# Side-chain replacements in a minibinder modelled against a globin

The target is a globin from Mycobacteriales.

Target sequence: MTEEKHMAPRETTSPVVVSLELYAEHVGDPIPIIYQRFYTAHPDAEAEFAGDHHLEQRMMGGVLQMLIDLTEGSFAPSGCTYWLWDHIGWGVTEQMVCDMFEAVVATIREGLGERWTPDMTSSWRDLISRLQPVLHAGFANA

Starting binder sequence: MKPTIKTFEALYRYKQEVDQELIDLLEDDQELLKKAIIAVSRVFDAIRKAPPNFSKPAPSPEDIDRLADRAIEAKRQGRPPDLRIR

Structure prediction before any mutation:
Amino acid sequence: MTEEKHMAPRETTSPVVVSLELYAEHVGDPIPIIYQRFYTAHPDAEAEFAGDHHLEQRMMGGVLQMLIDLTEGSFAPSGCTYWLWDHIGWGVTEQMVCDMFEAVVATIREGLGERWTPDMTSSWRDLISRLQPVLHAGFANA
Amino acid sequence: MKPTIKTFEALYRYKQEVDQELIDLLEDDQELLKKAIIAVSRVFDAIRKAPPNFSKPAPSPEDIDRLADRAIEAKRQGRPPDLRIR
């Protein structure tokens, strides 16, 4: 248990993680804004999930933690497989997953404004591109 | 087992336990594991959407397994699934 956070970026800390930490420190909770962007792209998903605050927090909290674990190397992209199968059962499409990841990146970038760095752009792009083959394979035989 | 499912959190926790059991049982057959996880998720989603009934006991893992089996079979045959607990 720690009483103090390391707010400055460290050389070994992923820019993805840095961006999420800076957002939490300077802006607040990204989850409502992420869902607002996502529901704009997918109004049918809003009919399924909106109004269930606990579901939104649980689902997106899991997504954000998964992204952190992937970029830190403690979780391989193939480990997303079971998570994807769960979501197929919930009626989630490949396009919805792609759009959700884009909503995450866009929310963090917009909220950070001048705090967003080229390293963050590169790291987020790399992370999403590592996920795309796993997403495609997961949905290909659904 | 608890007599009722009172929140989404309780239902979702049971789903994670079921997923782990499926993984433990079926890890050698990833195609079947995929079908099972998807089918059970569809059943849990249907249970989540059903109106709550505080006078009924919570579904048991066996109840959930039976629902999943019926949903898989109905989908294979092109029929609407029967999601009632029996």

All structures here are computed, and the effect of each replacement is inferred from prediction rather than measured.

## 1. F8K and D45K

The pair F8K and D45K is predicted to be beneficial and becomes the running best. The starting binder has no reliable placement, whereas this candidate docks. Lys8, in binder helix 1, forms a salt bridge with target Asp52. Lys45, in helix 2, pairs with target Glu48, lies against Trp90 and hydrogen-bonds to its backbone. Both lysines plausibly complement this acidic patch, which the original aspartate could have repelled.

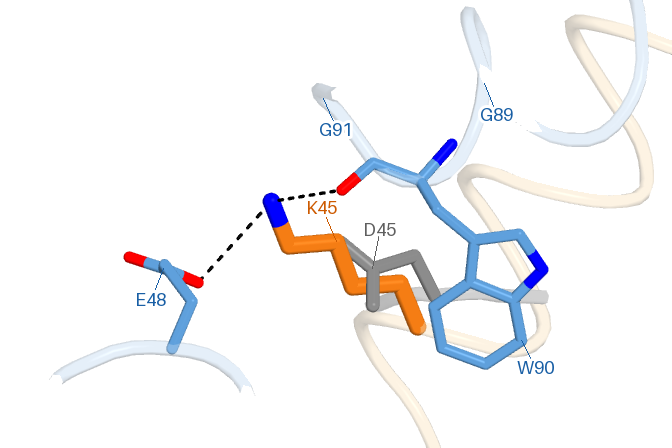
D45K beside target Glu48, Gly89, Trp90 and Gly91, with the old side chain gray, the new one orange and target residues blue. These views use one predicted model apiece and draw its polar contacts as dashes; some don't hold up in repeat predictions, and the text doesn't count them.

## 2. T7S and E27K

The calculation favors T7S with E27K, and both are retained. Neither threonine nor serine at binder loop position 7 steadily meets the target, and loop residue 27 gives up only a glancing contact with target Tyr82. Elsewhere, binder Lys34 reaches target Asn141, while binder Arg48 leaves target Leu55. These small shifts do not clearly explain the gain.

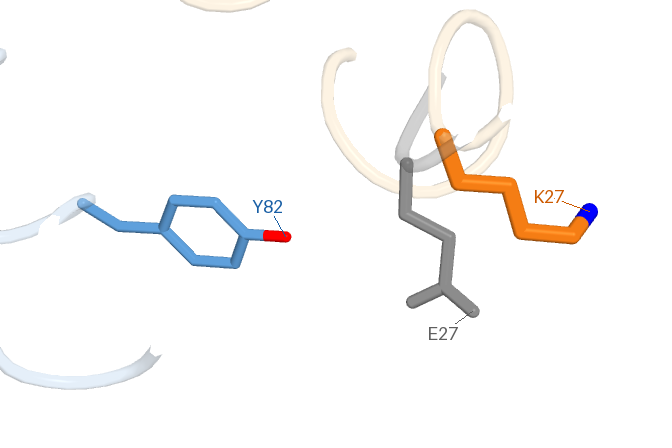
E27K near target Tyr82.

## 3. K8H and S41Y

Combining K8H with S41Y is predicted to be strongly deleterious, so the running best stands. No dependable binding mode remains. Binder Lys8 only grazes target Asp52 in the running best, but Ser41, in helix 2, hydrogen-bonds to target Asp86 and sits against Gly89. A tyrosine ring may be too large for that close approach, although its effect is not isolated.

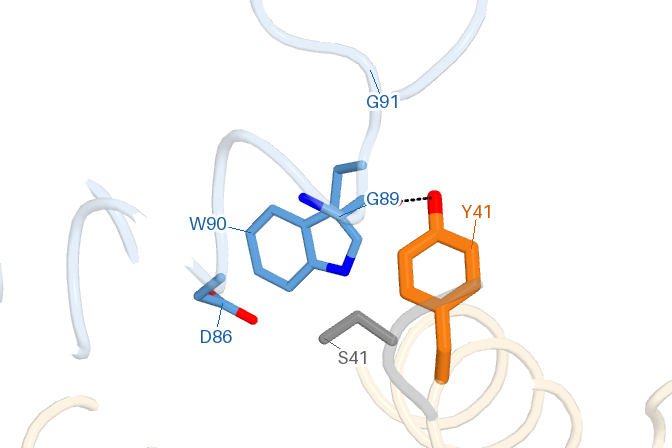
S41Y with target Asp86, Gly89, Trp90 and Gly91.

## 4. K8R, L33Y and R48L

The predicted effect of K8R, L33Y and R48L is strongly negative, and none is kept. Binder Arg8 forms a salt bridge with target Asp52. In helix 2, Tyr33 trades leucine's nonpolar contact with target Tyr82 for a hydrogen bond to its backbone, still touching Trp85. Binder Leu48 stays against target Trp90 but cannot reproduce arginine's bonds to Asp52 and the Glu48 backbone. Those losses, along with binder Tyr12 leaving target Trp90, may outweigh the new bonds.

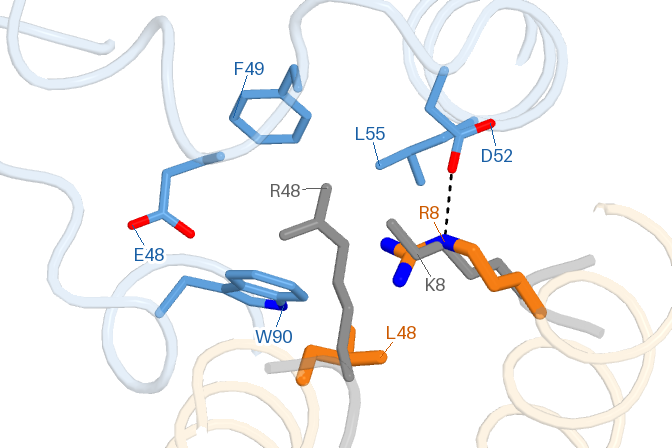
R48L and K8R with target Glu48, Phe49, Asp52, Leu55 and Trp90.

## 5. D69A and R84T

D69A and R84T are together predicted to be helpful and join the running best. Neither binder position, in helix 3 and a loop respectively, has a lasting target contact before or after. Elsewhere, binder Gln30 meets target Trp85, binder Lys34 shifts its hydrogen bonding from the backbone of target Asn141 to those of Gly138 and Ala140, and binder Tyr12 loses target Asp52. Any benefit appears indirect.

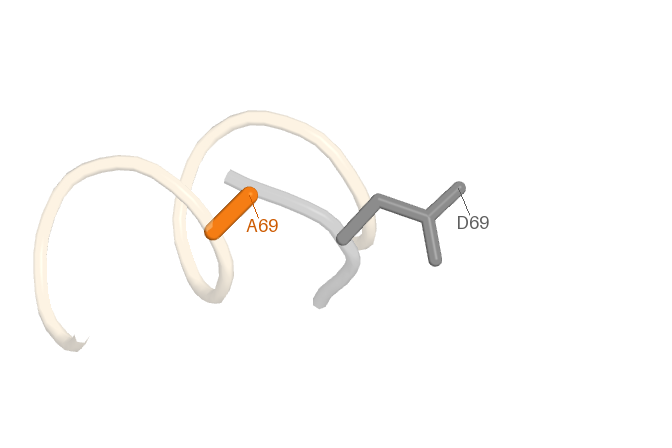
D69A, with no target residue near enough to be drawn.

## 6. I23F and I38V

The candidate carrying I23F and I38V is heavily disfavored by the calculation and is dropped. In binder helix 1, Phe23 touches target Tyr82 as isoleucine does, but binder Gln30 loses its hydrogen bond to that tyrosine. In helix 2, the shorter Val38 keeps target Trp85 and Ile88 but no longer reaches Gly89. Binder Lys15 also approaches the like-charged target Arg58. Either added bulk at 23 or lost bulk at 38 could upset the fit.

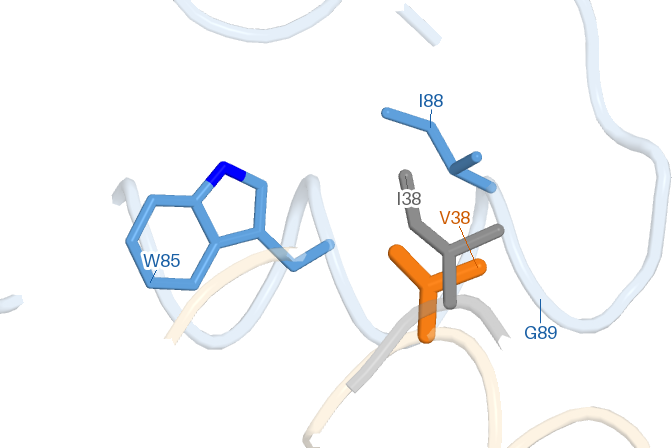
I38V against target Trp85, Ile88 and Gly89.

## 7. K34L, K45Y and R48N

K34L, K45Y and R48N, all in binder helix 2, are predicted to be very harmful and are discarded. The binder no longer settles convincingly on the target. In the running best, Lys34 lies along target Trp85 and bonds to the Gly138 and Ala140 backbones. Binder Lys45 and Arg48 both touch target Trp90, with Lys45 also bonding to its backbone. Long basic side chains can cover a ring while donating hydrogen bonds at their tips, a combination probably lost here.

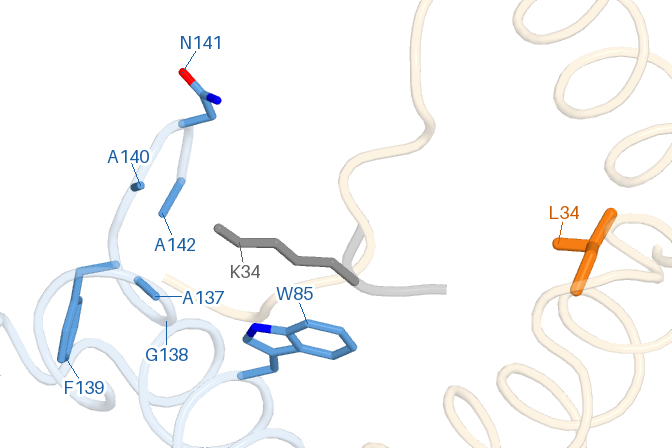
K34L, laid onto the earlier design's pose, near target Trp85 and the stretch from Ala137 to Ala142.

## 8. E21R, K49M and K56A

For E21R, K49M and K56A the predicted effect is positive, making this candidate the running best. Binder positions 21, in helix 1, and 56, in a loop, stay out of steady contact. In helix 2, Met49 rests against target Glu48, giving up lysine's salt bridge, which therefore seems dispensable. Binder Lys8 gains a hydrogen bond to the target Glu48 backbone, and both it and binder Glu9 reach target Leu55. Better seating of helix 1 may offset the bonds that binder Lys34 loses to target Gly138 and Ala140.

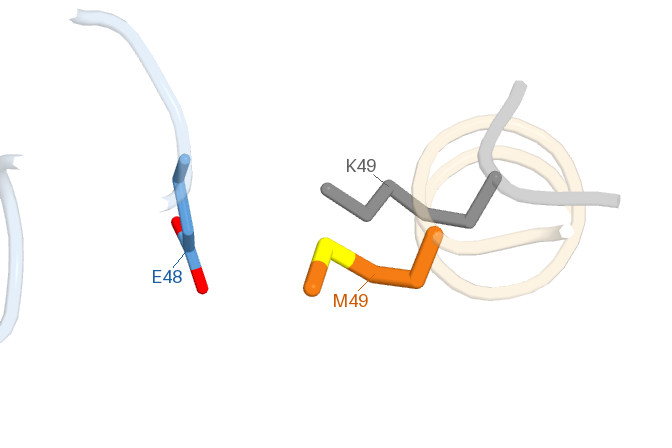
K49M beside target Glu48.

## 9. Y12F, R13A and K34Y

The calculation strongly disfavors Y12F, R13A and K34Y as a set, leaving the running best unchanged. Tyr12, in binder helix 1, touches target Leu55, Arg58, Met59, His87 and Trp90 and hydrogen-bonds to His87. Phenylalanine, lacking the hydroxyl, keeps only Leu55. Binder Ala13 loses contact with target Arg58, which also removes a like-charge pairing. Binder Tyr34 adds contacts around target Gly138, Asn141 and Ala142, but these apparently cannot compensate for a loosened helix 1.

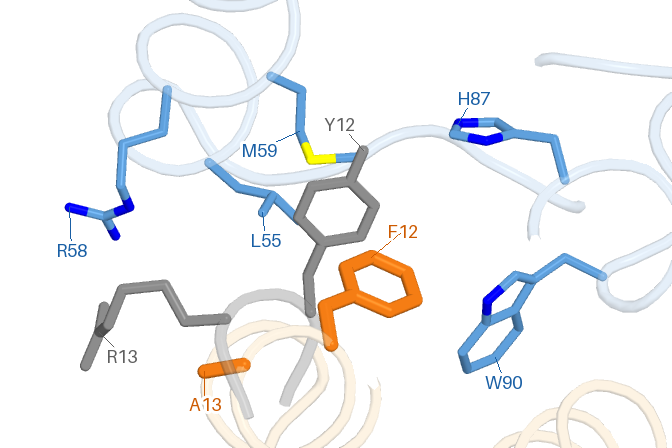
Y12F and R13A with target Leu55, Arg58, Met59, His87 and Trp90.

## 10. E9Y, K34M and F44I

With E9Y, K34M and F44I, the predicted effect is sharply negative, and the candidate is set aside. The binder shifts, and none of the new side chains holds a target contact. Gone are binder Glu9's salt bridge with target Arg58 and its contacts with His54 and Leu55, binder Lys34's hold on target Trp85 and Asn141, and binder Phe44's contact with target Trp90. With losses on both helices, no single replacement can be blamed.

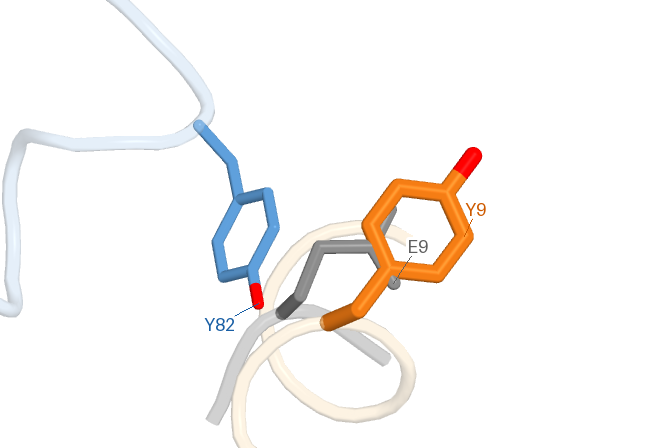
E9Y and target Tyr82, with the old binder laid onto the new pose.

## 11. K15Y and D19E

The helix 1 replacements K15Y and D19E are predicted to be highly deleterious and are not adopted. The modelled complex loses any well-defined arrangement. In the running best, binder Lys15 pairs with target Asp86 and lies against Trp90, while binder Asp19 sits near the same aspartate. Removing the positive charge while lengthening the acidic side chain may leave repulsion unbalanced.

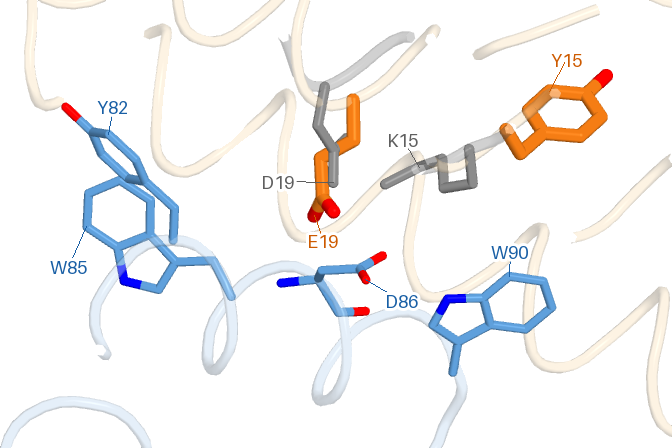
K15Y and D19E, laid onto the earlier design's pose, near target Tyr82, Trp85, Asp86 and Trp90.

## 12. K8R, K15R and I85L

Although chemically conservative, K8R, K15R and I85L are together predicted to be very harmful, and the running best is kept. Binder Arg8 loses lysine's contacts with target Glu48 and Leu55. Binder Arg15 preserves the salt bridge to target Asp86 but leaves Trp90, and binder Tyr12 parts from target His87. Binder loop position 85 makes no steady contact either way. Charge alone seems insufficient, and lysine's slimmer tip may fit better.

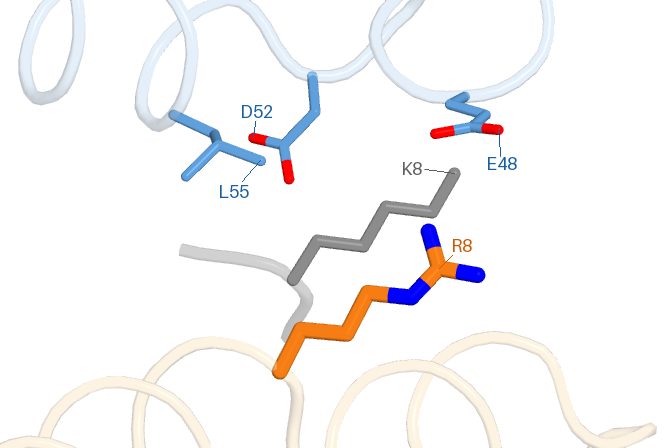
K8R near target Glu48, Asp52 and Leu55.

## 13. S41N and R48D

S41N with R48D is strongly disfavored by the calculation and goes no further. A credible docking is no longer found. In the running best, binder Ser41 hydrogen-bonds to both the side chain and backbone of target Asp86, a tight spot that asparagine may crowd. Binder Arg48 pairs with target Glu48 and touches Phe49 and Trp90, so aspartate would shorten its reach and could turn attraction into repulsion.

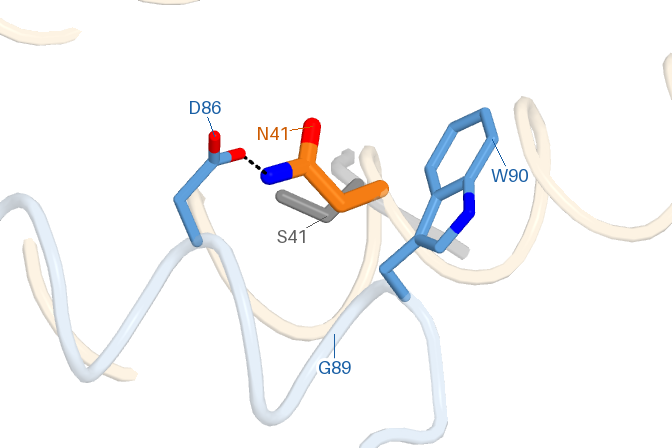
S41N with target Asp86, Gly89 and Trp90.

## 14. S41G and F44Y

The predicted effect of S41G and F44Y is negative, though more moderate, and neither is retained. Binder Gly41 only brushes target Gly89 and Trp90, without serine's hydrogen bonds to Asp86. Binder Tyr44 maintains the ring contact with target Trp90, while binder Tyr12 loses its bond to target His87. Smallness alone may not suffice at position 41, since glycine lacks a hydroxyl and also tends to destabilize helices.

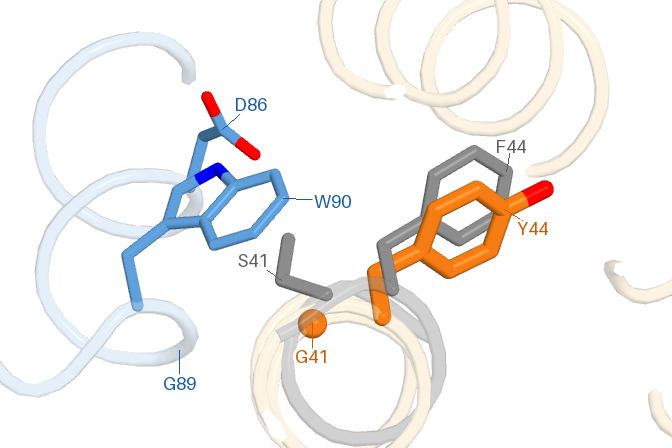
S41G and F44Y beside target Asp86, Gly89 and Trp90.

## 15. E9Q and K15Y

E9Q and K15Y are predicted to be severely deleterious, so the running best holds. Neutral Gln9 on the binder keeps target His54 but loses Leu55 and the salt bridge with Arg58. Binder Tyr15 touches and hydrogen-bonds to target Asp86 and Trp90, yet cannot supply lysine's charge. Binder Tyr12 again leaves target His87. The new hydrogen bonds appear to be poor substitutes for the ion pairs.

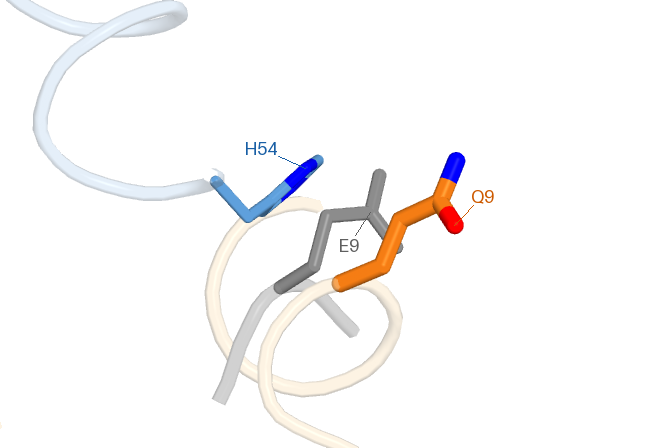
E9Q near target His54, with the old binder laid onto the new pose.

## 16. E9R and Y12I

The calculation disfavors E9R with Y12I, and the pair is not carried forward. Binder Arg9 still touches target Arg58 but now shares its charge. Binder Ile12 keeps only target Trp90 from tyrosine's broad set of neighbors, and binder Lys8 loses target Glu48 and Leu55. Repulsion and a less completely filled site could both contribute.

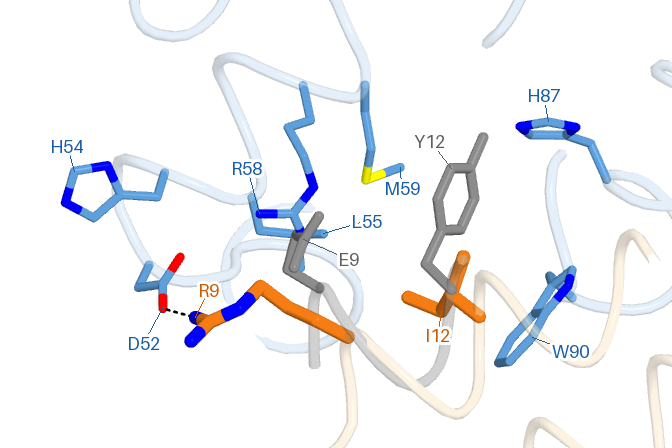
Y12I and E9R with target Asp52, His54, Leu55, Arg58, Met59, His87 and Trp90.

## 17. K8N and Q30L

K8N and Q30L are predicted to be harmful and are left out. The shorter binder Asn8 merely skims target Gly51, Asp52 and Leu55, losing lysine's bond to the Glu48 backbone. In helix 2, Leu30 cannot make glutamine's hydrogen bond to target Tyr82 and only grazes it and Trp85. Reach and polarity plausibly matter at these positions, and the bond from binder Tyr12 to target His87 also disappears.

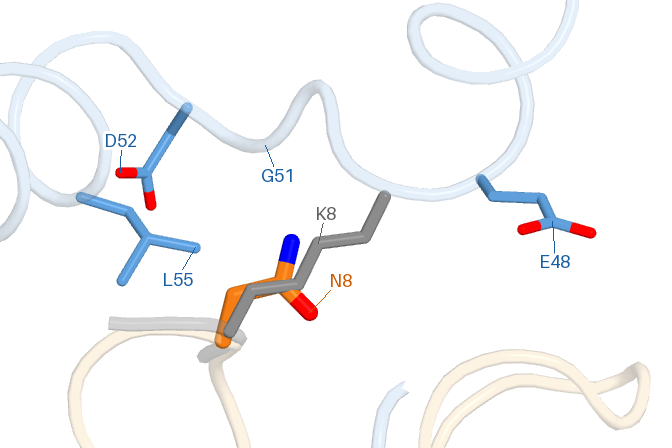
K8N near target Glu48, Gly51, Asp52 and Leu55.

## What the predictions favor against this target

The best design overall is candidate 8, carrying T7S, F8K, E21R, E27K, D45K, K49M, K56A, D69A and R84T. The calculation favors it greatly over the start and models its interface with confidence.

Final binder sequence: MKPTIKSKEALYRYKQEVDQRLIDLLKDDQELLKKAIIAVSRVFKAIRMAPPNFSAPAPSPEDIDRLAARAIEAKRQGRPPDLTIR

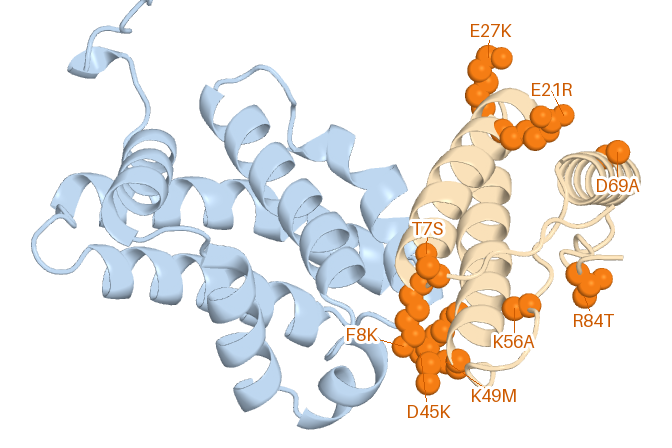
The final complex, with the target pale blue, the binder pale orange and side chains that differ from the start as orange spheres.

Because replacements were made in groups, preferences at single positions remain inferences. On binder helix 1, the predictions favor tyrosine at 12, with its ring among target Leu55, Met59 and Trp90 and a hydrogen bond to His87, which many disfavored candidates lose. They also favor glutamate at 9 opposite target Arg58, lysine at 15 opposite Asp86, and lysine at 8 reaching Leu55 and the Glu48 backbone.

On helix 2, they favor a small hydroxyl-bearing residue at 41 against target Asp86 and Gly89, phenylalanine at 44 against Trp90, and long basic side chains at 45 and 48 that span Trp90 and Glu48. Aliphatic binder residues at 23, 33, 37 and 38 cover the target surface formed by Tyr82, Trp85 and Ile88, flanked by hydrogen bonds from binder Gln30 and Lys34.

The predictions argue against enlarging or removing the side chain at binder position 41, neutralizing or reversing the paired charges, and assuming that arginine can replace lysine or phenylalanine can replace tyrosine. Above all, they discourage gaining peripheral contacts at the expense of those around target His87 and Trp90.